# Redesigning a nanobody against holo-[acyl-carrier-protein] synthase

The target was bacterial holo-[acyl-carrier-protein] synthase.

Target sequence: MLDIEIKGTGIDIIEVSRVNRLIDKYGDDFISKVFTENEWRYCSSKSNPSIHLSLRIAAKEAVAKALGWQKHSIPWKDIEYNVDDEVPKVILNGRLKALAVERGIHKIIVSGTHSKEYAVCNAIAVSK

Starting nanobody, numbered sequentially along the chain: QVQLQESGGGLVQAGGSLRLSCAASGNTSRIYVMGWYRQAPGKEREFVAGIRFADTYYADSVKGRFTISRDNAKNTVYLQMNSLKPEDTAVYYCAAGDFFDFPDYWGQGTQVTVSS

Folding the sequences together gives this model.
């Protein structure tokens, strides 16, 4: 029997209007810095992409908090929020994957939801 | 339509202290993060310290020496700089916006010069 330990938790909420303002001001520079190609392809296929993009930002912030990331700037593309199988999953790369390995974190469980105006996501970092 | 005004720069001897202030005026309802960046001659602008709600962030080079704080009633952020070194010499810029990576507003900058 493997022991499962919660190594950290994170939660974040974001106003969709803030993401709209970033898209308006920075356009492709914002999109390409924050979202993976898979995330952009999925979100841009939706009737209101900003809601789904906002959920990805909330997820990335929640995951970074759960991992104990302490820098002001998140390596945004190191965290991919994926919904291929109806259950959201997080894919880690780069510096955040390295941090997860260092801390003995094997899985990050996420749950996210949104309304017209807000997106929220929590994250639980677990061992084995 | 947010203006940021820095103050508190100047000349100080190594080991000394300075306190920078950044006052925000105008439509400040969109300001979720505030912080300080600096630019030394011939170098790129770099993050120094920032604040988001109750969370504070510091560049490794200043951690333990600099402290950022905020007075929400005055829409003002402070940077207390202790144990100053000549390598801290730079123009210090206040920045504000939605995210640290994407500042919406910048101040004009204030010069900090640390003599040896």

All structures and binding effects described here were computed, and none was measured.

## 1. R30Y + Y57K

In the predictions, R30Y + Y57K appeared to compromise binding severely. The binder's Arg30 had lain against the like-charged target Arg21, and its Tyr57 against target Lys71 and His72. The variant could not be placed reliably, though a lysine facing Lys71 may have been repelled.

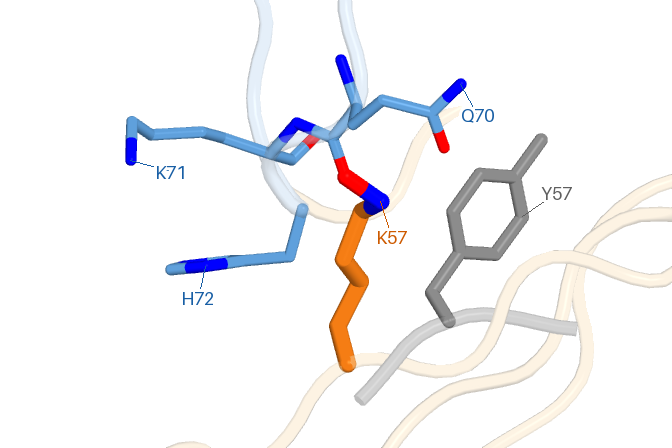
Y57K beside target Gln70, Lys71 and His72, with the old side chain gray, the new one orange and target residues blue. Only one of the repeated predictions is pictured each time, with dashes for its possible hydrogen bonds; only those that persist from model to model count as bonds in the text.

## 2. R30D + Y57T + F102D

The R30D + Y57T + F102D replacements greatly reduced predicted affinity. The binder's Phe102 had nestled among target Leu22, Tyr26, Phe30, Lys33 and Val34. No dependable structure emerged, but burying aspartate in that largely hydrophobic patch was a plausible cost.

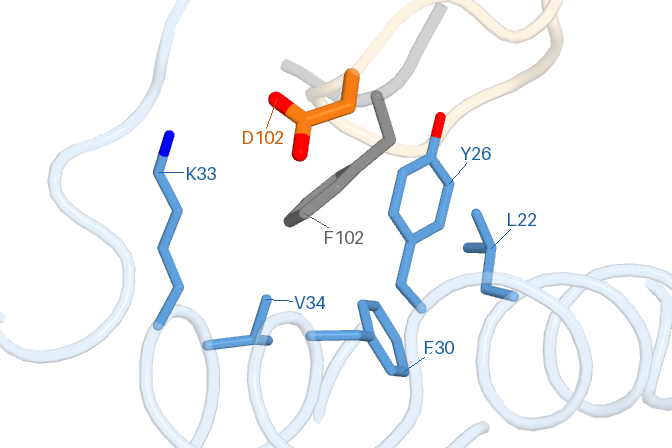
F102D overlaid on the earlier design's pose, among target Leu22, Tyr26, Phe30, Lys33 and Val34.

## 3. D101T + F102D

Following D101T + F102D, modelled binding was sharply reduced. Besides losing the Phe102 ring, the binder gave up Asp101, which had hydrogen-bonded to target Ser73 and Trp76. Either loss could have mattered, and where the new side chains sat was uncertain.

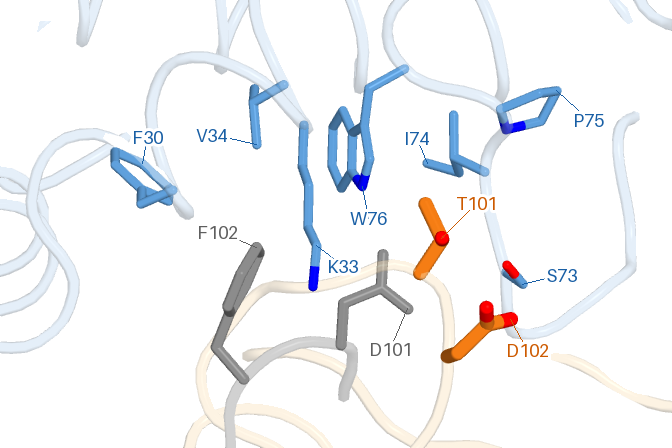
D101T + F102D near target Phe30, Lys33, Ser73 and Trp76.

## 4. R52I + F100W + D101W

R52I + F100W + D101W was predicted to make the nanobody bind far worse. Its Arg52 had formed salt bridges with target Asp12 and Glu61, and its Phe100 had rested on target His72. Isoleucine cannot form such bridges, and adjacent tryptophans may have crowded CDR3, but there was no trustworthy complex to check.

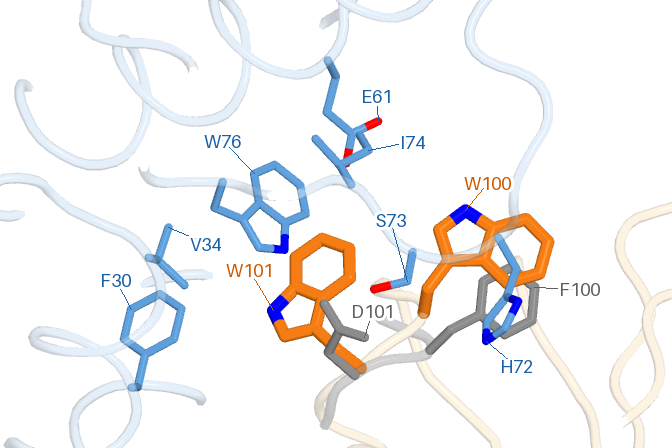
F100W + D101W near target His72, Ser73 and Trp76.

## 5. Y32R + F53G

According to the calculations, Y32R + F53G appeared to boost binding, making this the best design so far. In CDR1, Tyr32 had hydrogen-bonded to target Glu15 and leaned on target Arg18. Arg32 instead formed a salt bridge with target Asp12 and a hydrogen bond to the neighbouring Ile13 backbone.

The binder's Arg30 gained a bridge to target Glu15, while its Arg52 lost its bridges. Binder position 53 made no lasting contact before or after, though glycine could have helped by loosening CDR2.

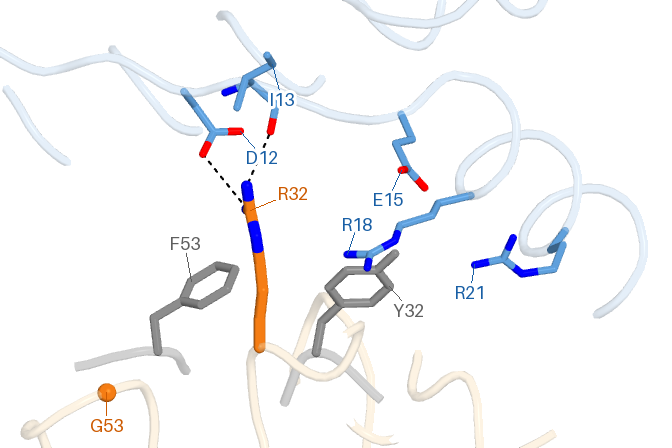
Y32R + F53G with target Asp12, Ile13, Glu15 and Arg18.

## 6. R30I + R32F

The R30I + R32F replacements lowered computed affinity relative to the new best design. Both CDR1 arginines lost their salt bridges, to target Glu15 and Asp12. Ile30 only grazed target Arg21, and Phe32 lay against target Arg18. That packing, even with bridges regained elsewhere, apparently did not make up the difference.

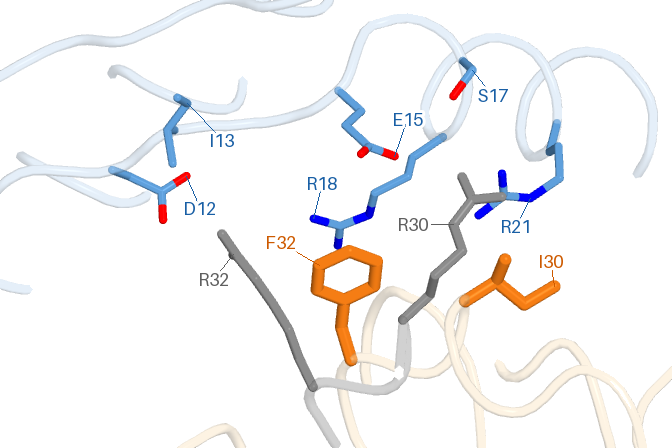
R30I + R32F with target Asp12, Glu15, Arg18 and Arg21.

## 7. R52Q + F100H + F102M

After R52Q + F100H + F102M, predicted binding fell steeply. The binder's Arg52 had only brushed target His72, whereas its Phe100 pressed against that residue and its Phe102 against the helix around target Phe30. Losing the phenylalanines seemed the likelier cause, although the variant's placement was unresolved.

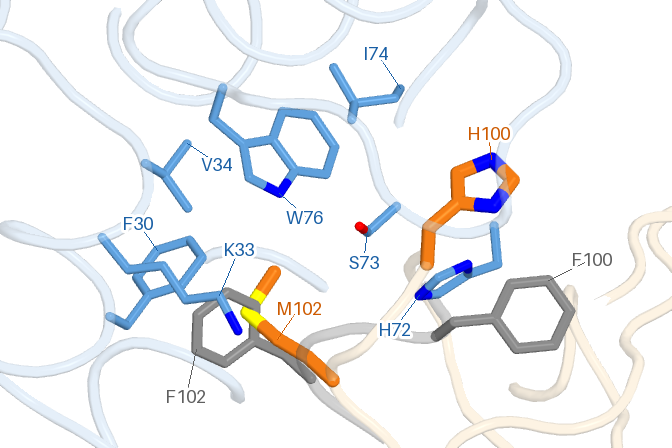
F100H + F102M near target Phe30, Lys33 and His72.

## 8. R52Y + D104R

R52Y + D104R made the nanobody a much poorer binder in the modelling. Both original residues had made only glancing contact, Arg52 with target His72 and Asp104 with target Leu22 and Lys25. Reversing a charge near Lys25 may have hurt, but without a credible pose the contacts left the large drop unexplained.

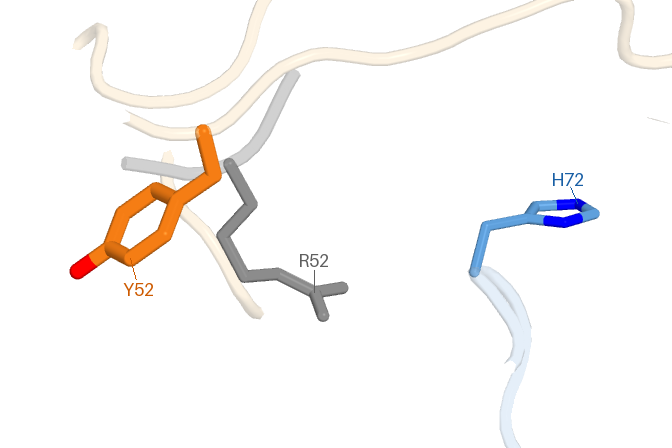
R52Y overlaid on the earlier design's pose, beside target His72.

## 9. D98E + F102I

As modelled, D98E + F102I appeared to weaken binding considerably. In CDR3, Glu98 kept the salt bridge to target Arg18 but lacked the packing that Asp98 had made there. Ile102 still reached target Tyr26, Phe30 and Lys33. With so much preserved, the loss may have reflected shape: a longer acid, and a branched chain in place of a flat ring.

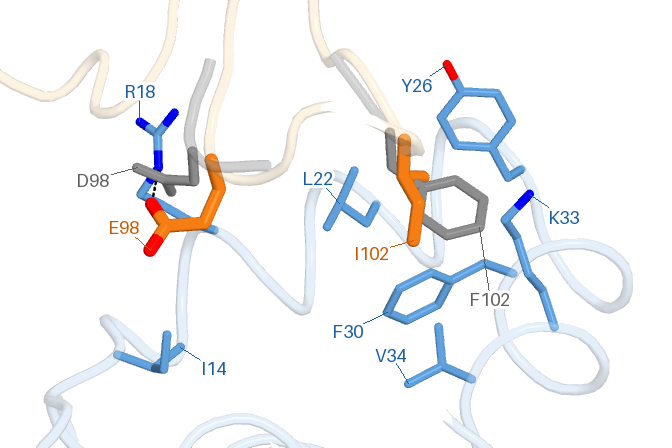
D98E + F102I with target Arg18, Leu22, Tyr26 and Phe30.

## 10. R32H + D55G + P103L

The R32H + D55G + P103L replacements enhanced predicted affinity and were carried forward. Binder position 32 left target Asp12 and Ile13 to pack against and hydrogen-bond with target Arg18, a reasonable partner for a mostly neutral histidine. The binder's Asp98 also regained a bridge to target Arg21, while its Arg30 moved from target Glu15 back to Arg21.

Binder position 55 had no stable contact either way, and Leu103 lost the backbone hydrogen bond that Pro103 had made to target Tyr26. No single replacement could be credited.

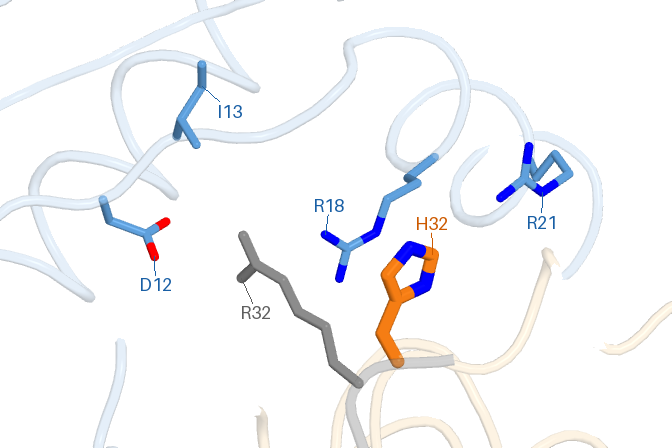
R32H with target Asp12, Ile13, Arg18 and Arg21.

## 11. H32D + Y57V

Following H32D + Y57V, computed binding was greatly reduced. The binder's Asp32 formed a salt bridge with target Arg18 in place of the hydrogen bond, but its smaller Val57 lost target Gln70 while retaining Lys71 and His72. A bridge from binder Asp101 to target Lys33 also disappeared. The new charge pair seemingly could not offset these losses.

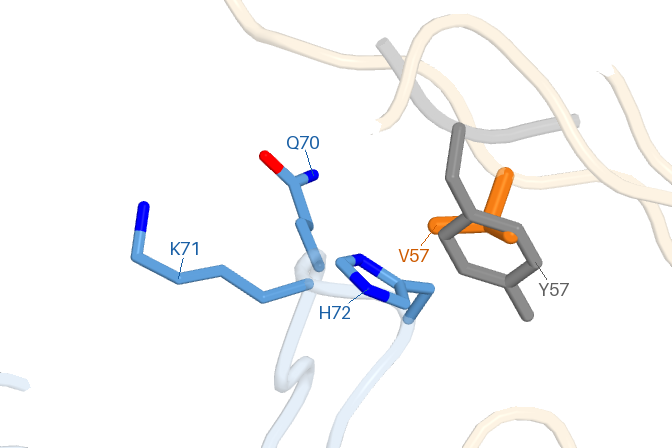
Y57V beside target Gln70, Lys71 and His72.

## 12. D98W + F99V + F102M

D98W + F99V + F102M was predicted to leave the nanobody binding far less well. Its Asp98 had paired with target Arg18 and Arg21, and its Phe99 had sat among target Ile14, Leu22, Ile57 and Trp76. No convincing arrangement was found, perhaps because CDR3 lost charge pairing and aromatic bulk together.

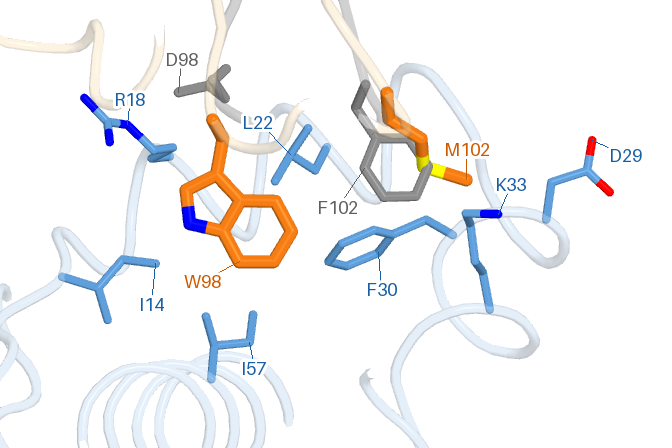
D98W + F102M with target Arg18, Leu22, Phe30 and Lys33.

## 13. F102Y + L103V

In the calculations, F102Y + L103V appeared to impair binding badly. The binder's Tyr102 hydrogen-bonded to target Asp29 and the Phe30 backbone, but lost phenylalanine's contacts with target Leu22 and Val34. Its Val103 gave up a faint touch on target Tyr26. Accommodating the hydroxyl may have drawn the ring out of its hydrophobic seat.

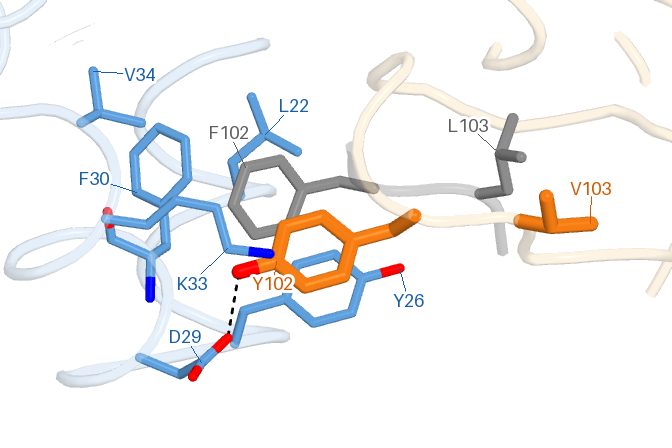
F102Y + L103V with target Leu22, Tyr26, Asp29, Phe30 and Val34.

## 14. R30D + R52K

The R30D + R52K replacements raised modelled affinity, giving a new best design so far. In CDR1, Asp30 turned a like-charge encounter with target Arg21 into a salt bridge. In CDR2, Lys52 traded arginine's hydrogen bond to the target His72 backbone for a bridge to target Glu61.

Either pairing could explain the gain. R30D had also been part of variant 2, which suggested that its companions caused that earlier loss.

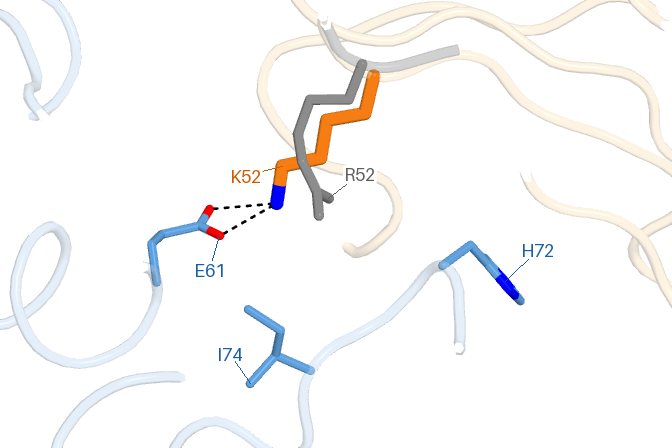
R52K with target Glu61, His72 and Ile74.

## 15. K52Q + F100P + Y105D

After K52Q + F100P + Y105D, expected binding was much weaker. The binder's neutral Gln52 lost the bridge to target Glu61, and its Pro100 scarcely reached target His72, where phenylalanine had packed. Binder position 105 had no persistent contact in either form. Proline may also have reshaped CDR3, since Phe102 slipped off target Leu22 and Val34.

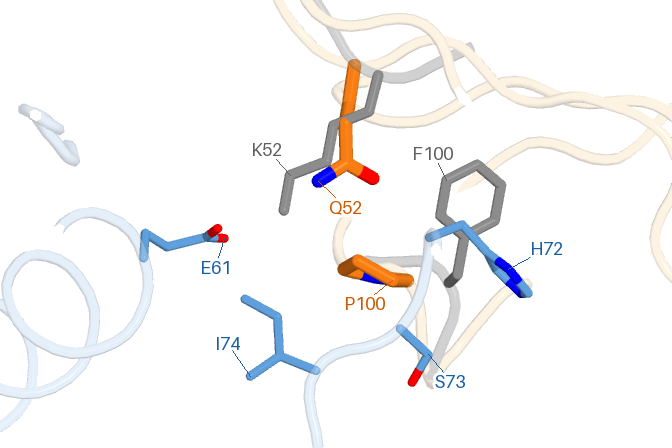
K52Q + F100P near target Glu61 and His72.

## 16. D30N + F99Y + F100H

D30N + F99Y + F100H made the nanobody bind far worse in the predictions. Its Asn30 stayed against target Arg21 without the salt bridge, and its His100 still met target His72. Its Tyr99 gained a hydrogen bond to target Arg18 but lost target Ile57. As in variant 13, a hydroxyl may have cost a ring its hydrophobic fit.

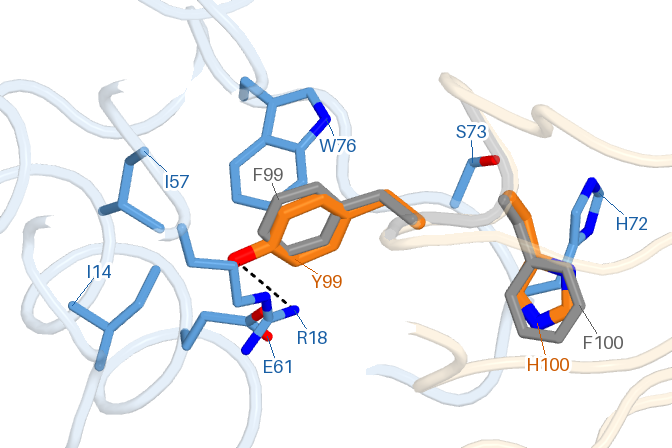
F99Y + F100H with target Arg18, Ile57, His72 and Trp76.

## 17. F100L + F102L

The F100L + F102L replacements cut computed affinity heavily. The binder's Leu100 retained target His72, but its Leu102 reached only target Leu22 and Phe30, losing Tyr26, Lys33 and Val34. Hydrophobicity alone was apparently insufficient without the breadth of the rings.

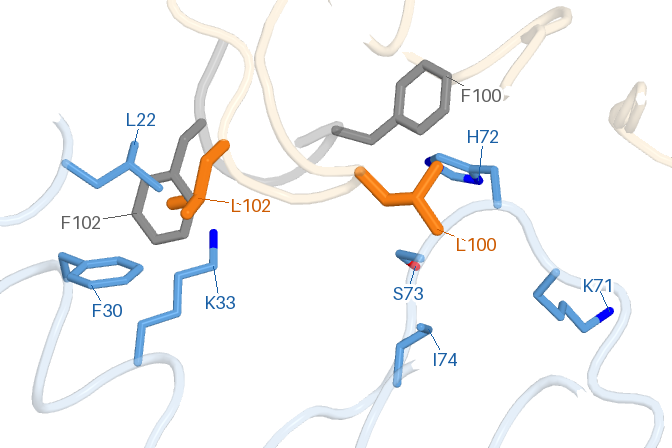
F100L + F102L with target Leu22, Phe30, Lys33 and His72.

## The resulting design

Variant 14 was the best overall, with far better predicted binding than the starting nanobody. It accumulated the changes from variants 5, 10 and 14, amounting to R30D + Y32H + R52K + F53G + D55G + P103L, and its interface was modelled with confidence.

Final sequence: QVQLQESGGGLVQAGGSLRLSCAASGNTSDIHVMGWYRQAPGKEREFVAGIKGAGTYYADSVKGRFTISRDNAKNTVYLQMNSLKPEDTAVYYCAAGDFFDFLDYWGQGTQVTVSS

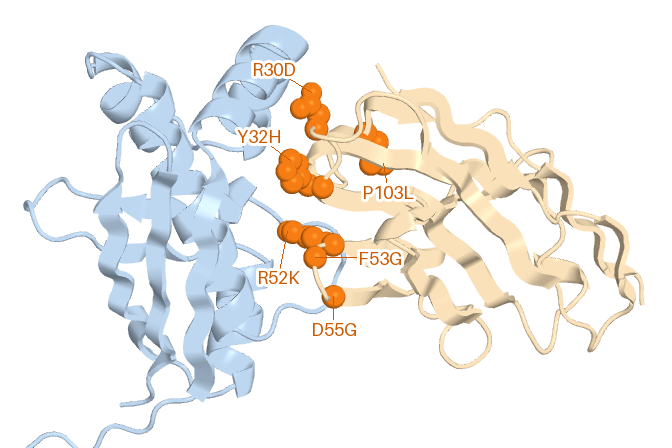
The whole final complex, with the target pale blue, the binder pale orange and side chains that differ from the start as orange spheres.

## What this target wants from a binder

The predictions favored a CDR3 built around phenylalanines: Phe99 against target Leu22, Ile57 and Trp76, Phe100 against target His72, and Phe102 among target Leu22, Tyr26, Phe30, Lys33 and Val34. Aspartates flanked these rings, with Asp98 pairing with target Arg18, Asp104 with target Lys25, and Asp101 hydrogen-bonding to target Ser73 and Trp76.

Around that core, the favored binder matched the local charge, placing Asp30 at target Arg21, Lys52 at target Glu61 and Asp60 at target Lys71. Its His32 offered target Arg18 a ring able to hydrogen-bond, and its Tyr57 covered the target loop from Gln70 to His72.

The predictions argued against shrinking binder Tyr57, putting a neutral residue at position 52, replacing the CDR3 aspartates, or exchanging the CDR3 phenylalanines even for tyrosine or leucine. Because replacements always came in groups, each of these preferences is an inference. Together they favor keeping the aromatic core intact and adjusting the charges around its edge.